Designing a minibinder against a MarR family regulator

The target is a DNA-binding transcriptional regulator of the MarR family, from Actinomycetes. Its site combines a loop running through D35, V36, V37 and P38, a helix ending in H81 and K82, and a helix carrying D103, L104, Q107, S108 and R111.

Target sequence: MTQDDATADQQLAELAERILRLARELDPHSAGGVDVVPLTGTETAVLRWIHRNPGTSPSAAAEATGLKRPNLSAALRGLEHKGLVQRSEDPDDHRHTRLQATDLADQSIARLRAFWAARLRSALADVDQDAGAALDLLDRLDAGLRGGRRS

Starting binder sequence: SSSESESEERLKREMLRNLRRSLREFREIAEESENEELRREAERLVEETEELIEEIEEGEVPFEELNDKFWKLYRMVSEFEKRAEEIEAESQ

Computed backbone of the complex, before any changes:
């Protein structure tokens, strides 16, 4: 074990700790007082899938989120109750429902993204350069960690 | 601008649908809950929800103000629903 390896390991551990701390700082529900929709983790995952995949089915949403059907059904009821998801029947086969995010959901997502942008802008000296460099790094980390899980 | 106005009108309809559903739930809690704190809070939410519905239907308030009020109320409603669930679980 060399000194350079121990230093690199310390930097990687610190990086992980900083990412986790920043995730808490950016959580609108942990920060309190932010006027966005309070969602469970399950509801968040389901809404994100539906927003990115308009017209998806409950079956596809369950598979994509890894939720069992009762948990998916509960999340959908919560999202529909909150006015964030609406369903319609397939005109050719009413046994198949289609799910779409509502305009309220689009608004909630936009408010959340504006919150994040404002928080990060206040912390960055050179927004365009610093954010771009951070995204490049985080994209490589995300791809690497996701790729390892798939292989 | 004309496309934006149509989006605002769709949002107002979705807001009203959401608010009217919430209003029915608050009235039920205000009438039926065994917990005095929940009844009192539900009664306040009834008033605030009715006021916002009226403002949206009258159409005299700028959309940005209605939108800000809606999301603030929605957060209060969601926090109230979470607290109500916690109280119900404790009483069982």
């Amino acid at each position: 074990m060399t000194q350079d390896d121990a230093t690199a390991d310390q930097q990687l551990a610190e990086l992980a700790e900083r990412i986790l701390r920043l995730a808490r700082e950016l959580d609108p529900h942990s920060a309190g007082g932010v006027d966005v929709v309070p969602l469970t983790g399950t509801e968040t995952a389901v809404l994100r899938w539906i927003h990115r995949n308009p017209g998806t089915s409950p079956s596809a949403a369950a598979e994509a989120t890894g939720l069992k059907r009762p948990n998916l059904s509960a999340a959908l009821r919560g999202l529909e109750h909150k006015g964030l998801v609406q369903r319609s029947e397939d005109p050719d086969d009413h046994r198949h429902t289609r799910l779409q995010a509502t305009d309220l959901a689009d608004q909630s997502i936009a408010r959340l993204r504006a919150f994040w942008a404002a928080r990060l802008r206040s912390a960055l000296a050179d927004v365009d350069q610093d954010a771009g460099a951070a995204l490049d790094l985080l994209d490589r980390l995300d791809a690497g960690l996701r790729g390892g899980r798939r292989s | 601008s004309s496309s934006e106005s149509e989006s605002e009108e769709r949002l107002k309809r979705e807001m009203l649908r959401n608010l009217r559903r919430s209003l029915r739930e608050f009235r039920e809690i205000a009438e039926e809950s065994e917990n005095e704190e929940l009844r009192r809070e539900a009664e306040r939410l009834v008033e605030e929800t009715e006021e916002l519905i009226e403002e949206i239907e009258e159409g005299e308030v700028p959309f940005e103000e209605l939108n800000d009020k809606f999301w603030k109320l929605y957060r209060m409603v969601s926090e109230f629903e979470k607290r109500a669930e916690e109280i119900e679980a404790e009483s069982q």

The 92-residue binder meets the site with helices 1 and 3. Every structure and outcome here comes from a predictive model, and binding was never measured. Each design is built on the best one so far, called the incumbent, and compared with it. All substitutions are in the binder.

1. What does S78G do in helix 3? Prediction: binding is improved, and this design becomes the incumbent. Serine rests against target P38, whereas glycine only grazes it. The binder also loses the salt bridge from D68 to target R111 and the contact of W71 with target V37. Removing the side chain may let the helix settle differently, but the contacts do not explain the gain.

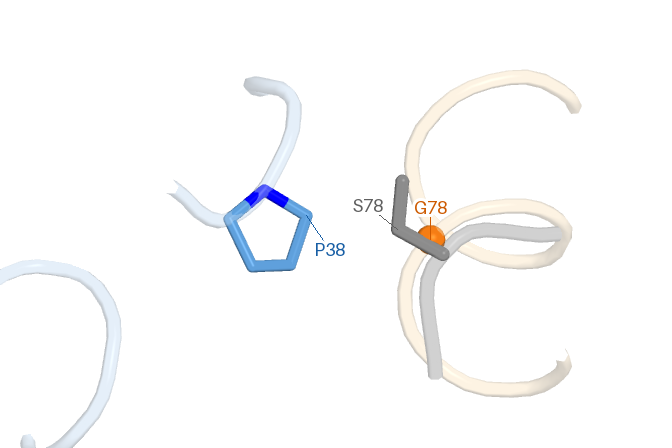
S78G beside target P38, with the old side chain gray, the new one orange and target residues blue, as in all the close-ups. Dashes in these pictures mark polar contacts in a single prediction; the text counts only contacts that most of the models share.

2. How does W71D, also in helix 3, compare? Prediction: a large loss, so W71 stays. Tryptophan lies against target L104, Q107, S108 and R111 and hydrogen-bonds to Q107. With aspartate, the model cannot place the binder reliably. A small charged group probably cannot replace a broad ring on this surface, even with an arginine nearby.

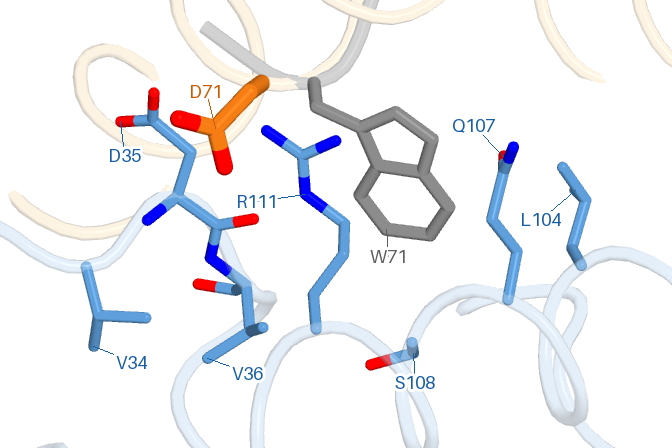
W71D, overlaid on the incumbent's pose, with target V34 to V36, L104, Q107, S108 and R111.

3. What follows from E14H in helix 1? Prediction: affinity is much lower, and the incumbent stands. Glutamate touches target D103 and L104 and hydrogen-bonds to their backbone, despite lying near the like charge of D103. The histidine design has no dependable docking position. These target residues begin a helix, where exposed backbone NH groups tend to welcome a carboxylate, and histidine is probably a poor stand-in.

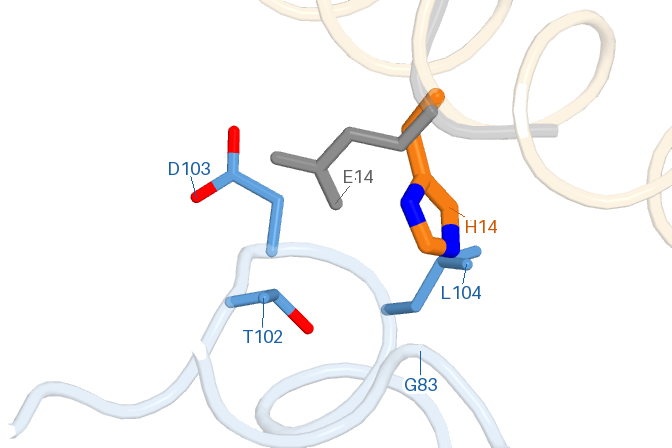
E14H, overlaid on the incumbent's pose, with target G83, T102, D103 and L104.

4. What about L11Y, one turn earlier in helix 1? Prediction: this is a far poorer predicted binder, and L11 is retained. Leucine nestles against target D103 and L104, while tyrosine leaves the binder's placement uncertain. The longer, rigid ring may not fit the space that leucine fills.

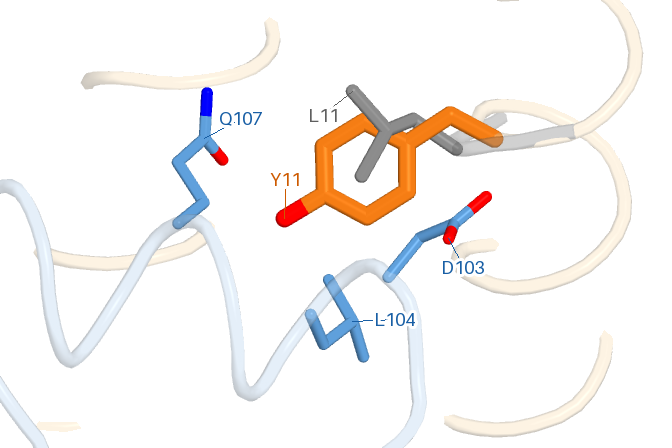
L11Y, overlaid on the incumbent's pose, with target D103, L104 and Q107.

5. What is the effect of S7R + E60R + W71F? Prediction: a gain, and all three are carried forward. In helix 1, S7 has no lasting contact, while R7 brushes target D103 and Q107. Loop position 60 stays clear of the target either way. Phenylalanine at 71 gives up tryptophan's contact with target L104 and hydrogen bond to Q107, but still lies against Q107, S108 and R111 and reaches D35, V36 and V37. Binder D68 regains its salt bridge to target R111, and binder K72 touches target D35. Closer contact with the target loop may help, but no single substitution can be credited.

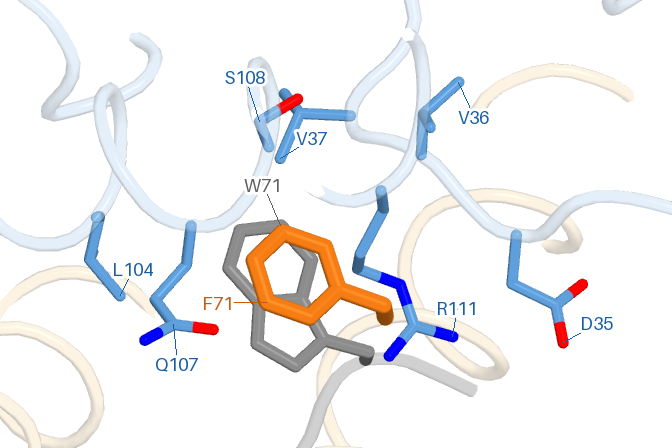
W71F among target D35, V36, V37, L104, Q107, S108 and R111.

6. How does N67H in helix 3 fare? Prediction: binding is greatly reduced, so asparagine remains. N67 hydrogen-bonds to target Q107, and with histidine no trustworthy complex emerges. Two amides pair readily, and a bulkier ring may crowd this spot or point its polar atoms the wrong way.

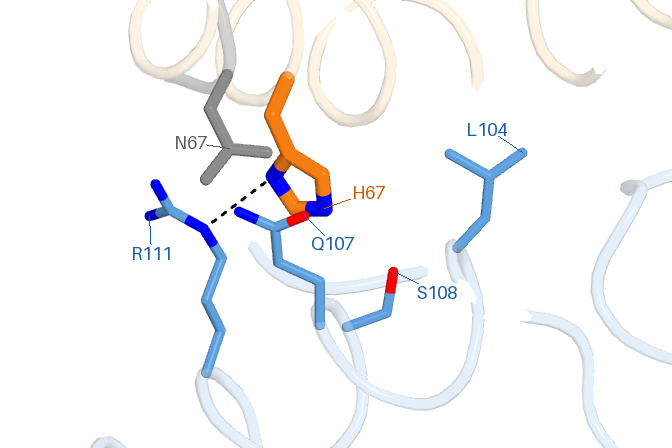
N67H near target L104, Q107, S108 and R111.

7. What happens with E25D in helix 1? Prediction: the design binds much more weakly and is set aside. Glutamate hydrogen-bonds to target H81, but aspartate makes no lasting contact, and binder K72 leaves target D35. The charge is the same, so the likely problem is reach, as aspartate is one methylene shorter.

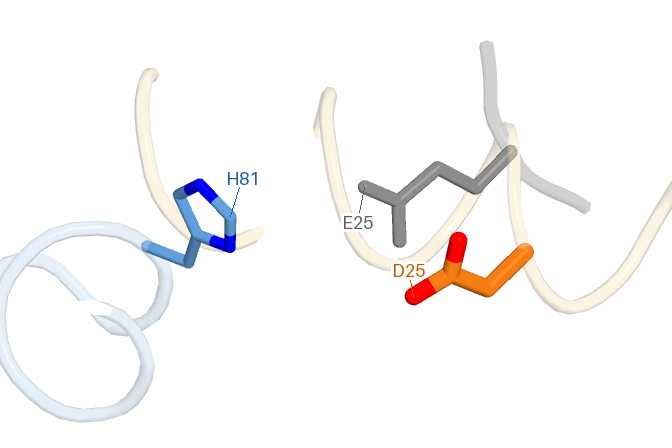
E25D next to target H81.

8. What does R7K + R10Y + R21Y do to helix 1? Prediction: affinity is far lower, and none of the three is kept. In the incumbent, R7 skims target D103 and Q107, R10 forms a salt bridge with D103, and R21 lies against target H81 and hydrogen-bonds to its backbone. The new design cannot be positioned with confidence. Tyrosine cannot supply the salt bridge, which is a plausible cause, but the individual effects cannot be separated.

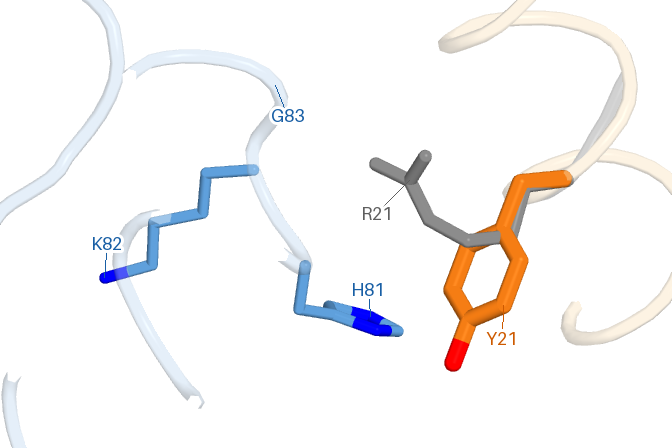
R21Y, overlaid on the incumbent's pose, with target H81, K82 and G83.

9. What does R7Y do on its own? Prediction: this is a better predicted binder and the new incumbent. Where arginine makes only glancing contact, tyrosine rests against target D103 and hydrogen-bonds to Q107. A ring tipped with a hydroxyl seems to suit this edge by offering both surface and a polar partner. In helix 3, Y74 gains contact with target L84 and R75 with target V36, while F71 loses target V36 and V37.

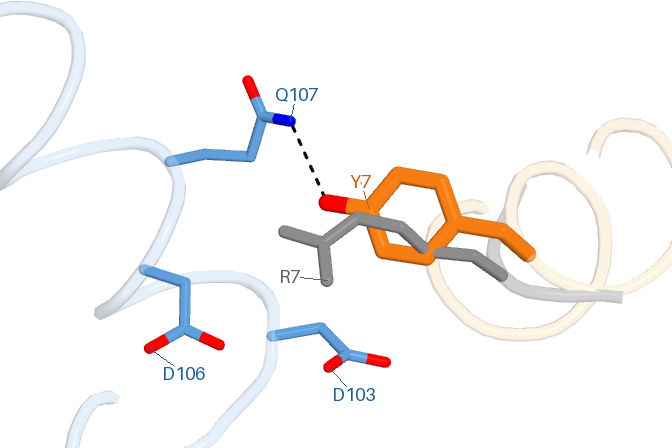
R7Y with target D103, D106 and Q107.

10. How does E14L compare? Prediction: binding is sharply reduced, so E14 stays. The glutamate's hydrogen bonds to the backbone of target D103 and L104 give way to an unresolved binding position. Leucine removes the like-charge pairing with D103, but its side chain cannot hydrogen-bond. Together with E14H, this suggests that the carboxylate's backbone bonds outweigh any repulsion.

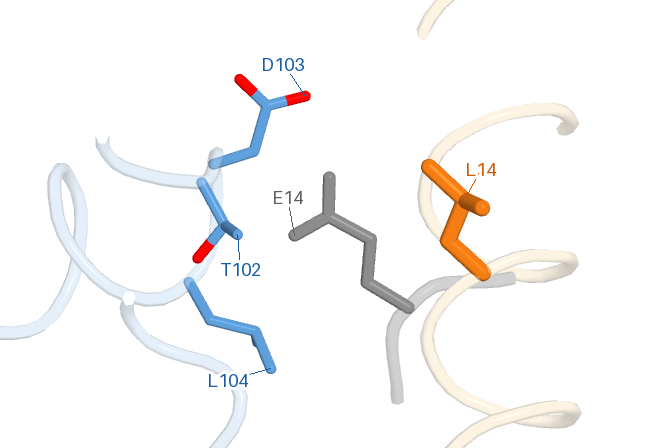
E14L, overlaid on the incumbent's pose, with target T102, D103 and L104.

11. What comes of L11N + M15K + E81D? Prediction: a large loss, leaving the incumbent in place. Beforehand, in helix 1, L11 lies against target D103, L104 and Q107, and M15 just reaches L104. In helix 3, binder E81 hydrogen-bonds to target H81. Afterwards, the model finds no convincing arrangement. Polar and charged groups beside target L104 may be costly, though shortening E81 could also contribute.

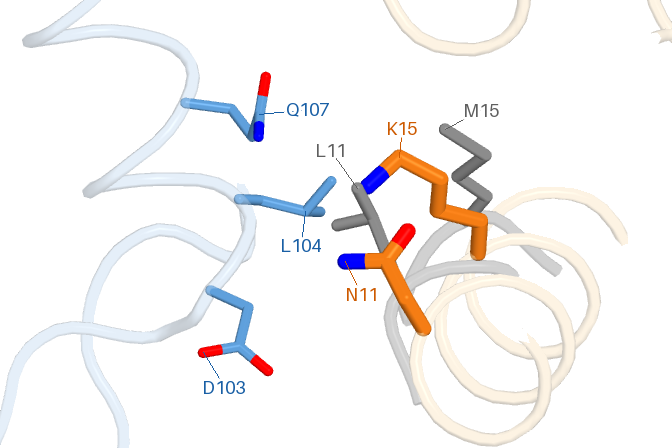
L11N + M15K, overlaid on the incumbent's pose, with target D103, L104 and Q107.

12. What is the effect of Y74M in helix 3? Prediction: affinity is higher, and this design takes over as incumbent. Tyrosine contacts target V37, K82 and L84 and hydrogen-bonds to the K82 backbone. Methionine instead lies along target V36, V37 and P38, where a flexible nonpolar chain plausibly fits well. Binder E14 gains contact with target T102, N18 with target K82, and F70 with target V37. The design comes out ahead even though binder R21 loses its backbone bond to target H81, K72 leaves target D35, and R75 leaves target V36.

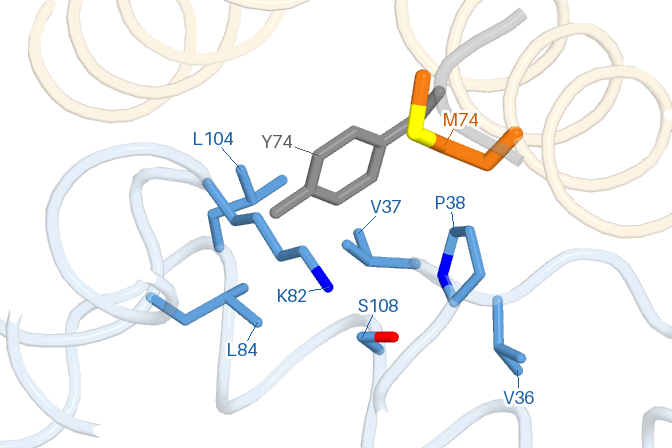
Y74M with target V36, V37, P38, K82, L84, L104 and S108.

13. What does N18A do in helix 1? Prediction: the design binds more weakly, so N18 is kept. Asparagine touches target K82 and hydrogen-bonds to its backbone. Alanine keeps the contact without the bond, and binder M74 loses target V36. Backbone carbonyls at the end of a helix are often free to accept a hydrogen bond, so the missing amide probably accounts for the loss.

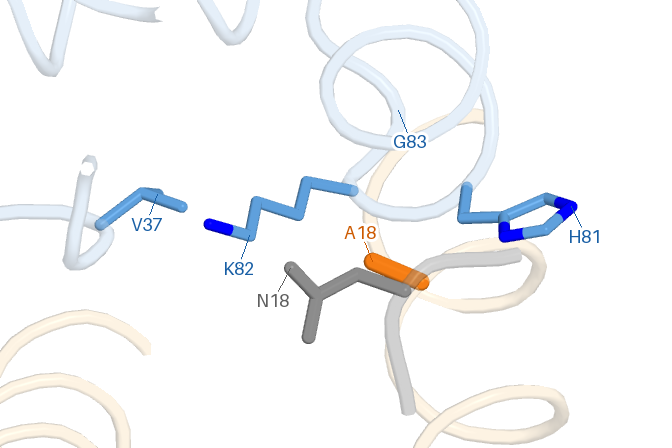
N18A near target V37, H81, K82 and G83.

14. How does D68N in helix 3 fare? Prediction: binding is essentially unchanged, and the incumbent keeps D68. The salt bridge to target R111 becomes a hydrogen bond to the same residue. A neutral polar partner appears to serve about as well as a charged one here.

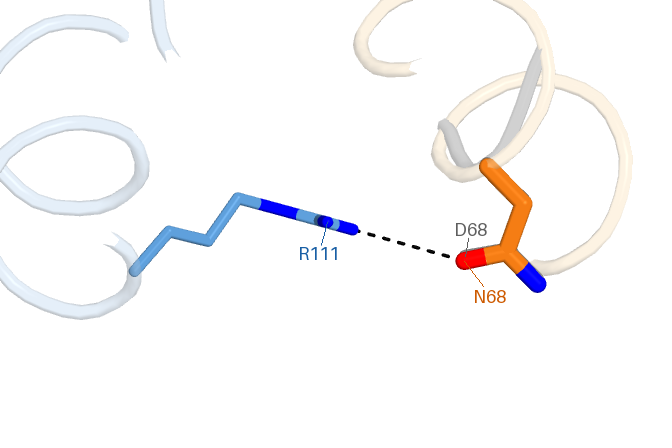
D68N beside target R111.

15. What follows from R10K + F71W + E81Q? Prediction: affinity is about the same, and the substitutions are not adopted. In helix 1, lysine preserves arginine's salt bridge to target D103. In helix 3, tryptophan keeps phenylalanine's contacts with target D35, V36, L104, Q107, S108 and R111, adding V37 and a hydrogen bond to Q107. Binder E81 rests against target P38, whereas Q81 only brushes P38 and H29. Binder N67 loses its bond to target Q107, and M74 loses target P38. Each substitution may be harmless, or their effects may cancel.

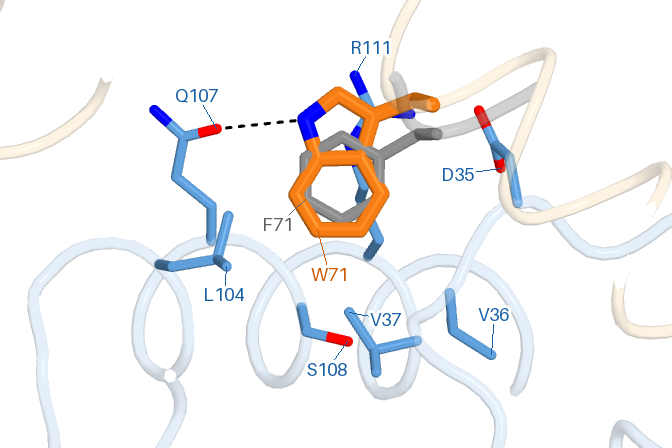
F71W among target D35, V36, V37, L104, Q107, S108 and R111.

The best design overall is design 12, which differs from the start by S7Y + E60R + W71F + Y74M + S78G. It is a far better predicted binder than the starting design, and its interface is modelled with confidence.

Final binder sequence: SSSESEYEERLKREMLRNLRRSLREFREIAEESENEELRREAERLVEETEELIEEIEEGRVPFEELNDKFFKLMRMVGEFEKRAEEIEAESQ

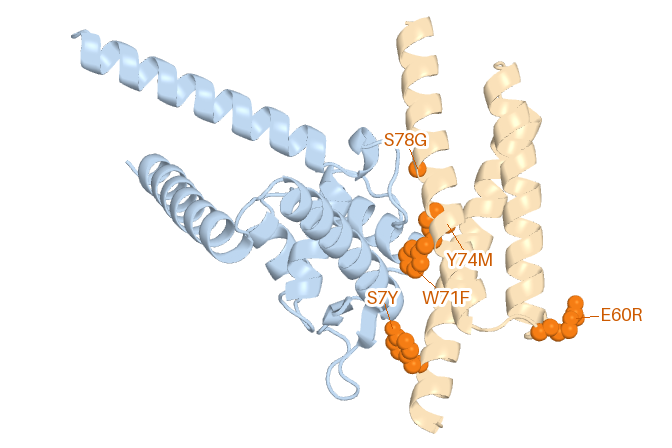
The whole final complex, with the target pale blue, the binder pale orange and side chains that differ from the start as orange spheres.

What does this target want from a binder? Around target D103, L104 and Q107, the predictions favor helix 1 with tyrosine at 7, leucine at 11 and glutamate at 14 for the backbone hydrogen bonds. Arginine or lysine at 10 pairs with target D103. Toward target H81 and K82, they favor asparagine at 18 and glutamate over aspartate at 25, although E25 makes no lasting contact in the final model.

In helix 3, the predictions favor an aromatic ring at 71, phenylalanine or tryptophan, spanning from the target loop to the helix bearing Q107 and R111. They also favor methionine at 74 against target V36 to P38, glycine at 78, and asparagine at 67 facing target Q107. Either aspartate or asparagine at 68 can partner target R111.

The predictions argue against aspartate at 71, tyrosine at 11, histidine or leucine at 14, histidine at 67, and shortening the side chain at 18 or 25. Tyrosines at 10 and 21, polar residues at 11 and 15, and aspartate at 81 are also suspect, though they are tested only in combination.